A methionine in a helical stretch of the target, a polyhydroxyalkanoic acid system protein from Spongiibacteraceae, lies among aromatic side chains from both chains of an antibody Fv.

Target sequence: MANIQITHDYTMPADELKAKIDELAAEMAGRYQLQCTWSADNCMKFQRSGASGEIRINDGHLALSLKLGMMLGAFKSTIEKDMKKFLIDTIR

Starting Fv: VH: EVKLVESGGGLVKPGGSLKLSCAASGFTISDYLMSWVRQTADKRLEWVASIFKEDDPAYSGSVKGRFTISRDIARNILYLQMSSLRSEDTAMYYCARVTRSIIAFDHWGQGTLVTVSS VL: DVVVTQTPLSLPVSLGDQASISCRSSEVDPDDNDNNEVEWYLQKPGQSPKLLIYKASNRYPGVPDRFSGSGSGTDFTLKISRVEAEDLGVYYCFDQGIYSDKFGGGTKLEIK

Predicted structure:
Amino acid sequence: MANIQITHDYTMPADELKAKIDELAAEMAGRYQLQCTWSADNCMKFQRSGASGEIRINDGHLALSLKLGMMLGAFKSTIEKDMKKFLIDTIR
Amino acid sequence: EVKLVESGGGLVKPGGSLKLSCAASGFTISDYLMSWVRQTADKRLEWVASIFKEDDPAYSGSVKGRFTISRDIARNILYLQMSSLRSEDTAMYYCARVTRSIIAFDHWGQGTLVTVSS
Amino acid sequence: DVVVTQTPLSLPVSLGDQASISCRSSEVDPDDNDNNEVEWYLQKPGQSPKLLIYKASNRYPGVPDRFSGSGSGTDFTLKISRVEAEDLGVYYCFDQGIYSDKFGGGTKLEIK
Repeated sequence: MANIQITHDYTMPADELKAKIDELAAEMAGRYQLQCTWSADNCMKFQRSGASGEIRINDGHLALSLKLGMMLGAFKSTIEKDMKKFLIDTIR
Repeated sequence: EVKLVESGGGLVKPGGSLKLSCAASGFTISDYLMSWVRQTADKRLEWVASIFKEDDPAYSGSVKGRFTISRDIARNILYLQMSSLRSEDTAMYYCARVTRSIIAFDHWGQGTLVTVSS
Repeated sequence: DVVVTQTPLSLPVSLGDQASISCRSSEVDPDDNDNNEVEWYLQKPGQSPKLLIYKASNRYPGVPDRFSGSGSGTDFTLKISRVEAEDLGVYYCFDQGIYSDKFGGGTKLEIK
């Protein structure tokens, strides 16, 4: 089992942030077939067979976590790099 | 046109080492999650190891610390270095490709037999 | 640990029969919200396994439509509507999940 944990600071307004998180969700769905759903105003869940996680918004801070099964753990650094790049490029 | 050919199997004593190879053609192994799956004499299948990038190899608990999966991207070859072999490691070892879009073993080689026996 | 059980272990049939094979996992991870999925593989005598079904119900390209998969959670089924000689062999499910990634024990489809 492998785990990804990313923290990211932001200053943009909350409605703009949520739109950018929706863009991240579309990328993750396309690349890794993660089903992404808002479970609360401040929490998006990521799910598929062999992977589960969330991105949580805490007033200027994002916390992203993703749990990967043993076989899917082989994708860990690729997924982590993709998520970090998206956050850096898109969420200020 | 996708083809996977395993080699390097043989008879080895307990505690010994062996390196398996899987030559791939018709696709580029660096684009896929490449895996080893083994089949014991009772016909049970067990996932052994997978690799997509060298810094993220994944192993089953039964082989962790004893086996190393690796690749030669320039030659399009997947490897499995086996060490501290046990009788329980006796199996037909298959090289298998995992599709990027559906995450399933979509192509398998014909296997190479490893026998660990005194 | 998750245990993946296939039933029956042996399924004797006549050609043209319907066949049904079950794959069950010992538990659903409560954090997965039914995220476990199965694949189905056929290993014909003297051959390596071949992918038939992925994500529980999707046929891999080239697989005849007499094969169908269904189920969710801990219970999955493969059905063959009319068994042909080329369908004989051992069927394996692979239970994919955060805590599983395990094959079932196999079901041998053979002539009565």

None of these antibodies has been made or assayed, and all structures and binding effects are predictions. Numbering runs sequentially along each chain and follows no antibody scheme. Antibody residues are marked heavy or light, and all others belong to the target.

In the starting design, that methionine, Met71, rests against heavy Trp47, heavy Phe105 and light Phe94. CDR-H2 covers the helix from Ala74 to Thr78, while CDR-L3 lies across Arg48 to Ser52. Each mutant is built from and compared with the reference, the best design so far, which is initially this Fv.

## Heavy 58, light 32 and light 96

Once tryptophan is introduced in place of heavy Ala58, histidine in place of light Asp32 and threonine in place of light Gln96, the predicted interaction weakens greatly. The alanine sits against Ala74, whereas the tryptophan reaches to Met1, Ala2 and Met70. Nearby, heavy Trp47 leaves Met71, and heavy Asp56 loses Lys76 and the Ser77 backbone. The histidine has no lasting contact, and the threonine gives up the glutamine's hydrogen bond to Arg48 while bonding to Ser49 and Gly50. Crowding by the large ring is plausible, but the mutations cannot be judged separately. None is kept.

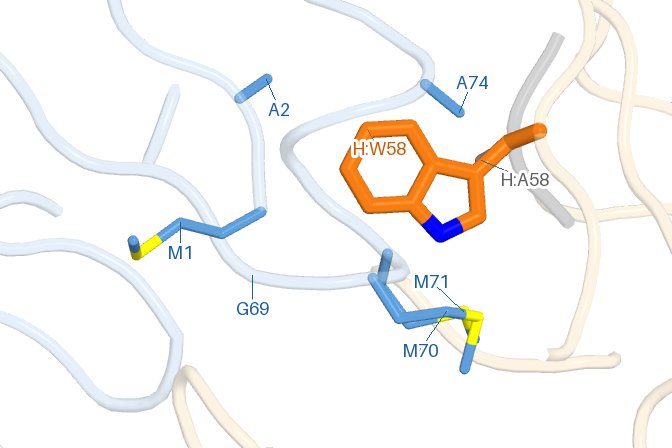
Tryptophan (orange) in place of heavy Ala58 (gray), with target residues including Met1, Ala2, Met70 and Ala74 in blue. These views use one predicted model apiece and draw its polar contacts as dashes; some don't hold up in repeat predictions, and the text doesn't count them.

## Heavy 56, light 32 and light 37

With glutamine in place of both heavy Asp56 and light Asp32, and leucine in place of light Glu37, the Fv is predicted to bind less tightly. Heavy Asp56, in CDR-H2, lies against Ala74 and Lys76 and hydrogen-bonds to the side chain and backbone of Ser77, a role well suited to a short carboxylate. Its replacement only grazes Ser77. Light Gln32 gains bonds to the backbone of Arg48, Gly50 and Ala51, and light Leu37 stays against Ser49. The lost Ser77 bonds may contribute, as may the leucine, and the reference is unchanged.

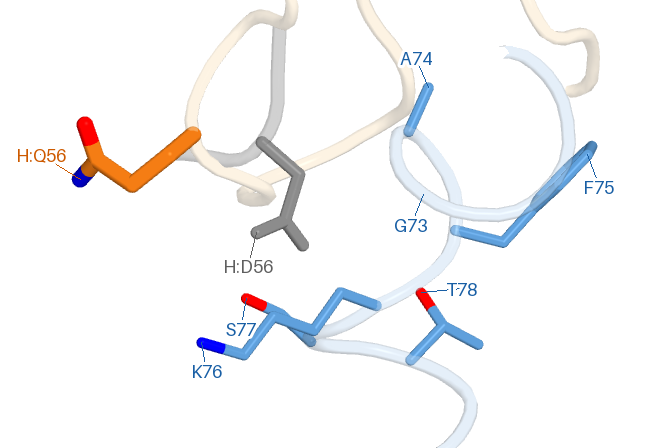
Glutamine in place of heavy Asp56, beside target residues Gly73 to Thr78.

## Heavy 33

As for methionine in place of heavy Leu33, the Fv ends up with better predicted binding. This CDR-H1 side chain keeps Phe75 and exchanges Ala74 for Met71, perhaps because an unbranched, flexible chain fits more easily between the hydrophobic residues. CDR-H3 contacts also change: heavy Val98 meets Met71, and heavy Ile102 takes over from heavy Ile103 at Arg48 and Leu72. The gain may therefore be partly indirect. This mutant becomes the reference.

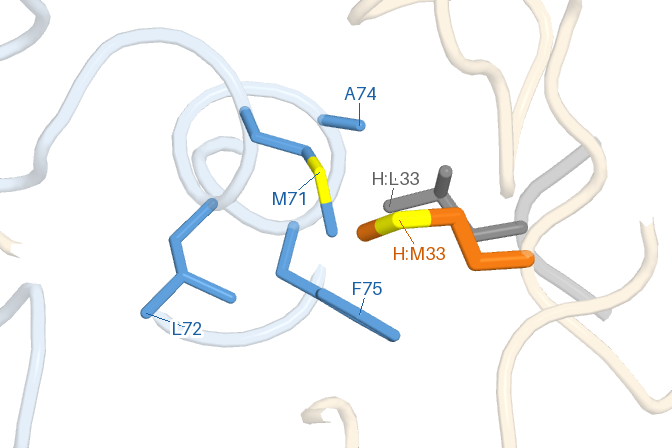
Methionine in place of heavy Leu33, with target Met71, Leu72, Ala74 and Phe75.

## Light 98

The affinity of the mutant with threonine in place of light Ile98 is estimated to be far lower than that of the reference. The isoleucine, in CDR-L3, covers Met1, Gly50, Ala51 and Lys67, and the smaller, polar threonine holds none of them. The Fv shifts on the target, and heavy Asp56 loses Ala74, Lys76 and its bond to the Ser77 backbone. Nonpolar bulk here seems to help seat the whole antibody, and the mutation is dropped.

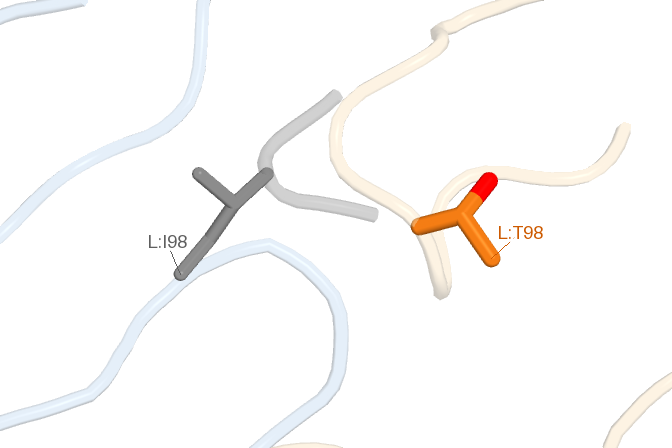
Threonine in place of light Ile98, with the earlier Fv overlaid on the new pose.

## Heavy 53, light 98 and light 101

Predicted binding by the mutant with aspartate in place of heavy Lys53, phenylalanine in place of light Ile98 and alanine in place of light Asp101 surpasses that of the reference. In CDR-H2, the lysine only skims Ala74 and Thr78, while the aspartate hydrogen-bonds to Thr78. The phenylalanine keeps the isoleucine's partners, adds Ser52 and Leu68, and pairs its backbone with that of Met70. The alanine gives up a bond to the Met71 backbone but removes a charge from beside that hydrophobic residue. Elsewhere, heavy Arg100 engages Tyr32, and the recently gained contacts of heavy Val98 and heavy Ile102 disappear. This comparison cannot divide the credit, and all three mutations are carried forward.

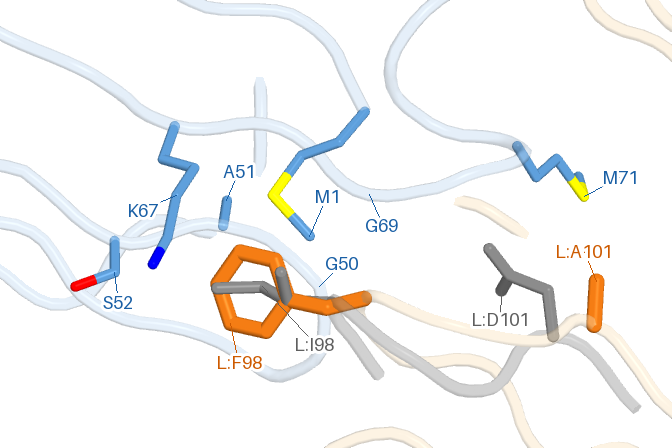
Phenylalanine in place of light Ile98 and alanine in place of light Asp101, with target residues including Met1, Ser52, Lys67 and Met71.

## Heavy 103

This mutant has leucine in place of heavy Ile103; computed binding is diminished. Both CDR-H3 side chains touch Arg48 and Leu72, but leucine trades Tyr32 for Phe75, and the backbone of heavy Ser101 loses its bond to Gln33. Since the residues are isomers, the position of the branch probably matters. Isoleucine stays.

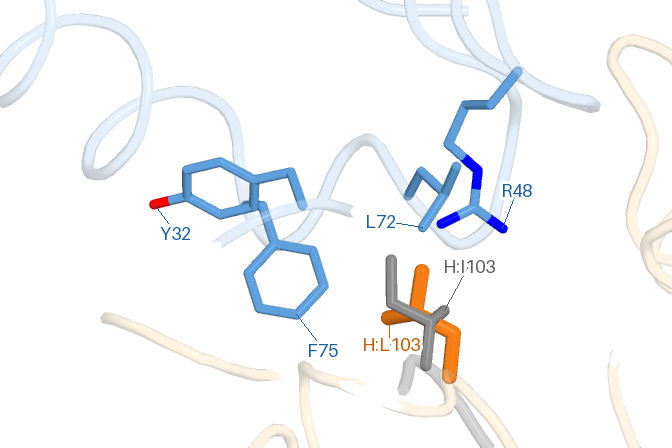
Leucine in place of heavy Ile103, with target Tyr32, Arg48, Leu72 and Phe75.

## Light 32

Once glycine is introduced in place of light Asp32, the modelled interaction strengthens. Neither residue makes lasting contact with the target, but their CDR-L1 neighbours respond: light Pro30 settles on Met1 and Lys67, and light Asn35 on Gln47. Light Phe98 meanwhile loses Leu68. Glycine permits backbone angles that other residues disfavor, so it may let the loop lie closer, although removing the charge could also help. The mutation joins the reference.

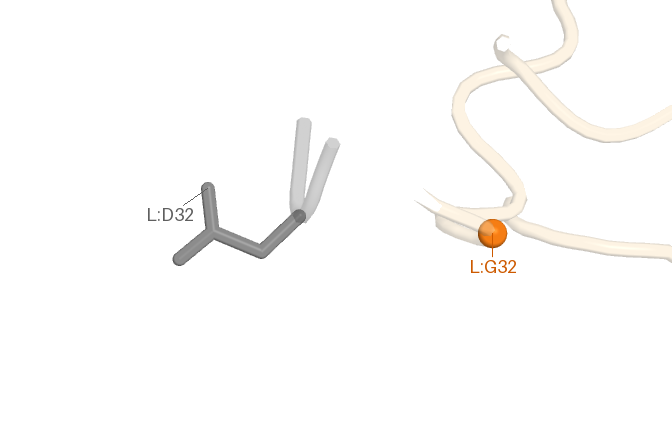
Glycine in place of light Asp32, with the earlier Fv overlaid on the new pose.

## Heavy 102

With methionine in place of heavy Ile102, the Fv is expected to bind about as tightly as before. The isoleucine now only brushes Gln33, and the methionine finds no regular partner. Neighbouring CDR-H3 contacts with Tyr32 and Gln33 are lost, while light Gln96 gains a bond to Ser49. The side chain appears peripheral in this design, and the mutation is not adopted.

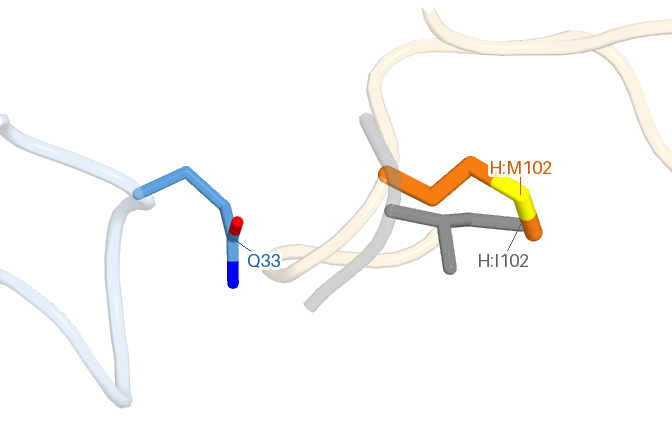
Methionine in place of heavy Ile102, near target Gln33.

## Light 98 revisited

As for isoleucine in place of light Phe98, the Fv ends up with worse predicted binding. Isoleucine retains Gly50, Ala51 and Lys67 but loses Met1, Ser52, Gly69 and the backbone pairing with Met70. The contacts of light Pro30 and light Asn35 also lapse. This reversion isolates one of the three mutations adopted together and supports a contribution from phenylalanine, whose broad ring probably covers these small residues more fully. Phenylalanine is retained.

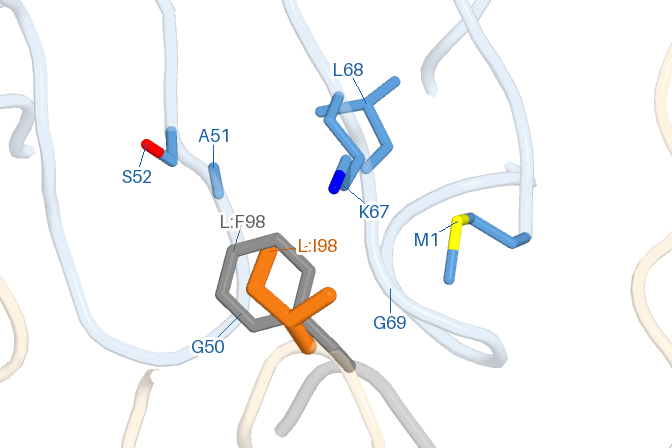
Isoleucine in place of light Phe98, with target Met1, Gly50 to Ser52 and Lys67 to Gly69.

## Heavy 100, light 54 and light 94

For the mutant with threonine in place of heavy Arg100, tryptophan in place of light Tyr54 and serine in place of light Phe94, affinity is estimated to be lower than that of the reference. The CDR-H3 arginine hydrogen-bonds to Tyr32 and lies against it and Phe75, despite the nearby positive charge of Arg31. Threonine removes that pairing of like charges but scarcely reaches Arg31 or Phe75. The serine, in CDR-L3, takes an aromatic wall away from Met71, and framework position light 54 has no stable contact with either side chain. Either loss of packing could explain the result, and the reference stands.

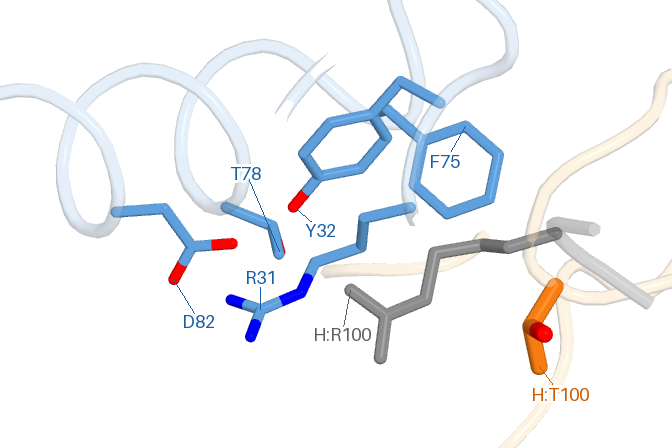
Threonine in place of heavy Arg100, with target residues including Arg31, Tyr32 and Phe75.

## Heavy 58

Computed binding by the mutant with leucine in place of heavy Ala58 trails that of the reference. The alanine, in CDR-H2, sits at the edge of Met70, Met71 and Ala74, while leucine presses on Met71, Gly73 and Ala74. That closer local contact comes with losses in CDR-H3, where heavy Ile103 leaves Tyr32 and Arg48, and heavy Ser101 leaves Gln33. Bulk here may disturb the fit elsewhere, a reading consistent with the earlier tryptophan mutant. Alanine remains.

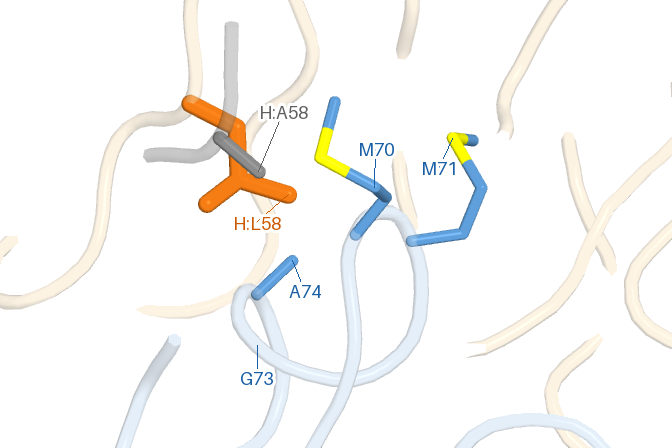
Leucine in place of heavy Ala58, with target Met70, Met71, Gly73 and Ala74.

## Heavy 59

This mutant has phenylalanine in place of heavy Tyr59; predicted binding is essentially preserved. Both CDR-H2 residues make only glancing contact with Met70, so the hydroxyl seems to add little at the interface. The reference keeps tyrosine.

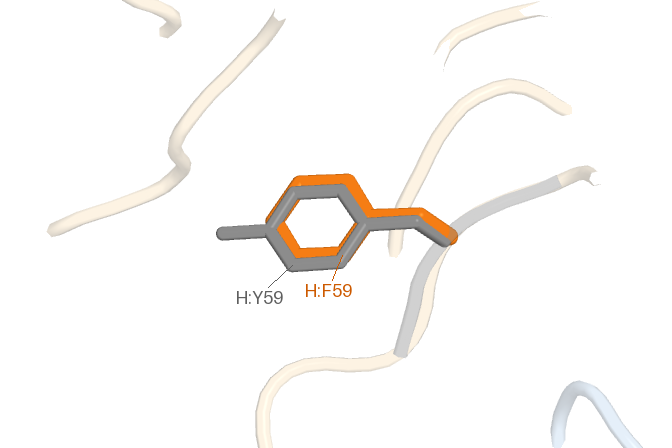
Phenylalanine in place of heavy Tyr59, with no target residue near enough to show.

## Light 36

Once aspartate is introduced in place of light Asn36, the computed interaction weakens. Both residues sit in CDR-L1 at the fringe of Ser49, so their direct contacts do not explain the difference. Light Gln96 loses its bond to the Ser49 backbone and light Pro30 leaves Lys67, although light Asn35 gains a backbone pairing with Ser49. The added charge may unsettle this polar network, and the mutation is discarded.

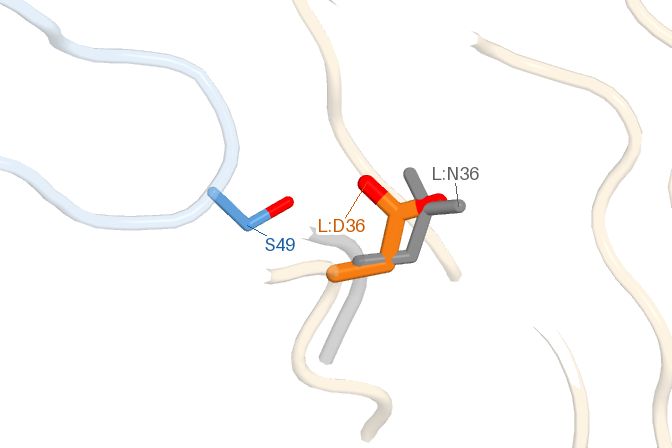
Aspartate in place of light Asn36, near target Ser49.

## Heavy 33 revisited

With leucine in place of heavy Met33, the Fv is predicted to bind about as tightly as the reference. Leucine keeps Phe75 and loses Met71. The earlier advantage of methionine thus seems to depend on the surrounding sequence, which has since changed. Methionine stays in the reference.

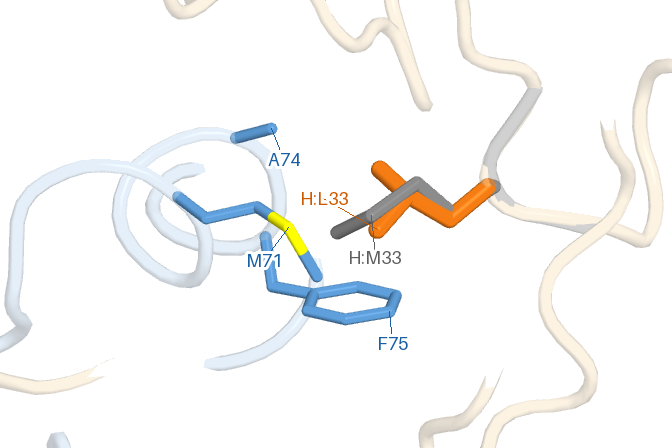
Leucine in place of heavy Met33, with target Met71, Ala74 and Phe75.

## Light 37

As for leucine in place of light Glu37, the Fv ends up with far worse predicted binding. The CDR-L1 glutamate lightly touches Arg48 and Ser49. Leucine rests more firmly on Ser49, but heavy Ile103 loses Arg48, heavy Arg100 its bond to Tyr32, and heavy Asp56 its contact with Ala74. A negative charge near Arg48 may be useful even without a persistent salt bridge. The same leucine may also have contributed to the decline of the earlier mutant that carries it. Glutamate is retained.

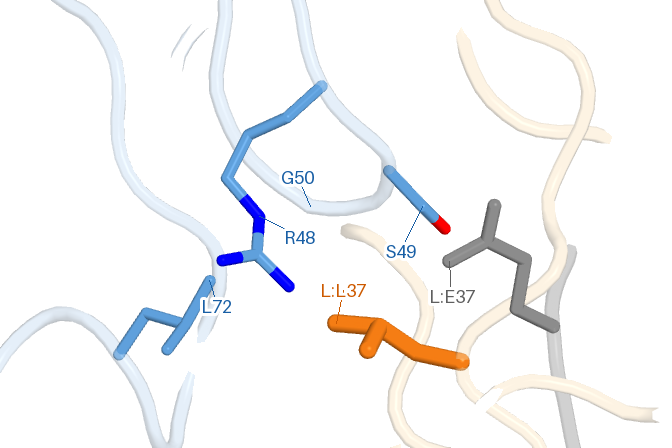
Leucine in place of light Glu37, with the earlier Fv overlaid on the new pose beside target Arg48, Ser49, Gly50 and Leu72.

## What the predictions favor

The best design overall has methionine in place of heavy Leu33, aspartate in place of heavy Lys53, glycine in place of light Asp32, phenylalanine in place of light Ile98 and alanine in place of light Asp101. It is predicted to bind far better than the starting Fv, and its interface is modelled with confidence.

Final Fv: VH: EVKLVESGGGLVKPGGSLKLSCAASGFTISDYMMSWVRQTADKRLEWVASIFDEDDPAYSGSVKGRFTISRDIARNILYLQMSSLRSEDTAMYYCARVTRSIIAFDHWGQGTLVTVSS VL: DVVVTQTPLSLPVSLGDQASISCRSSEVDPDGNDNNEVEWYLQKPGQSPKLLIYKASNRYPGVPDRFSGSGSGTDFTLKISRVEAEDLGVYYCFDQGFYSAKFGGGTKLEIK

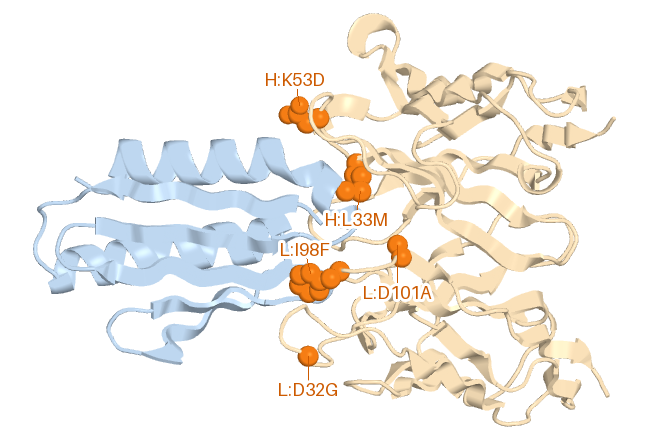
The final complex, with the target in pale blue, the Fv in pale orange and the side chains that differ from the start as orange spheres.

The predictions favor a hydrophobic enclosure for Met71, formed by heavy Trp47, heavy Phe105 and light Phe94, with methionine or leucine at heavy 33 against Phe75. At light 98 they favor a broad nonpolar side chain over Gly50 to Ser52 and Lys67, with phenylalanine ahead of isoleucine and threonine far behind. At heavy 103, isoleucine suits Tyr32, Arg48 and Leu72 better than leucine does.

The favored design also places short hydrogen-bond acceptors, heavy Asp56 and heavy Asp53, against Ser77 and Thr78, and heavy Arg100 against Tyr32, although no mutant isolates their effects. In CDR-L1, the predictions prefer glycine at light 32, neutral asparagine at light 36 and glutamate at light 37, despite little direct contact. They tolerate the changes tried at heavy 59 and heavy 102. They argue against bulk at heavy 58, a small polar residue at light 98, aspartate at light 36 and leucine at light 37, even where the new side chain itself touches the target more closely.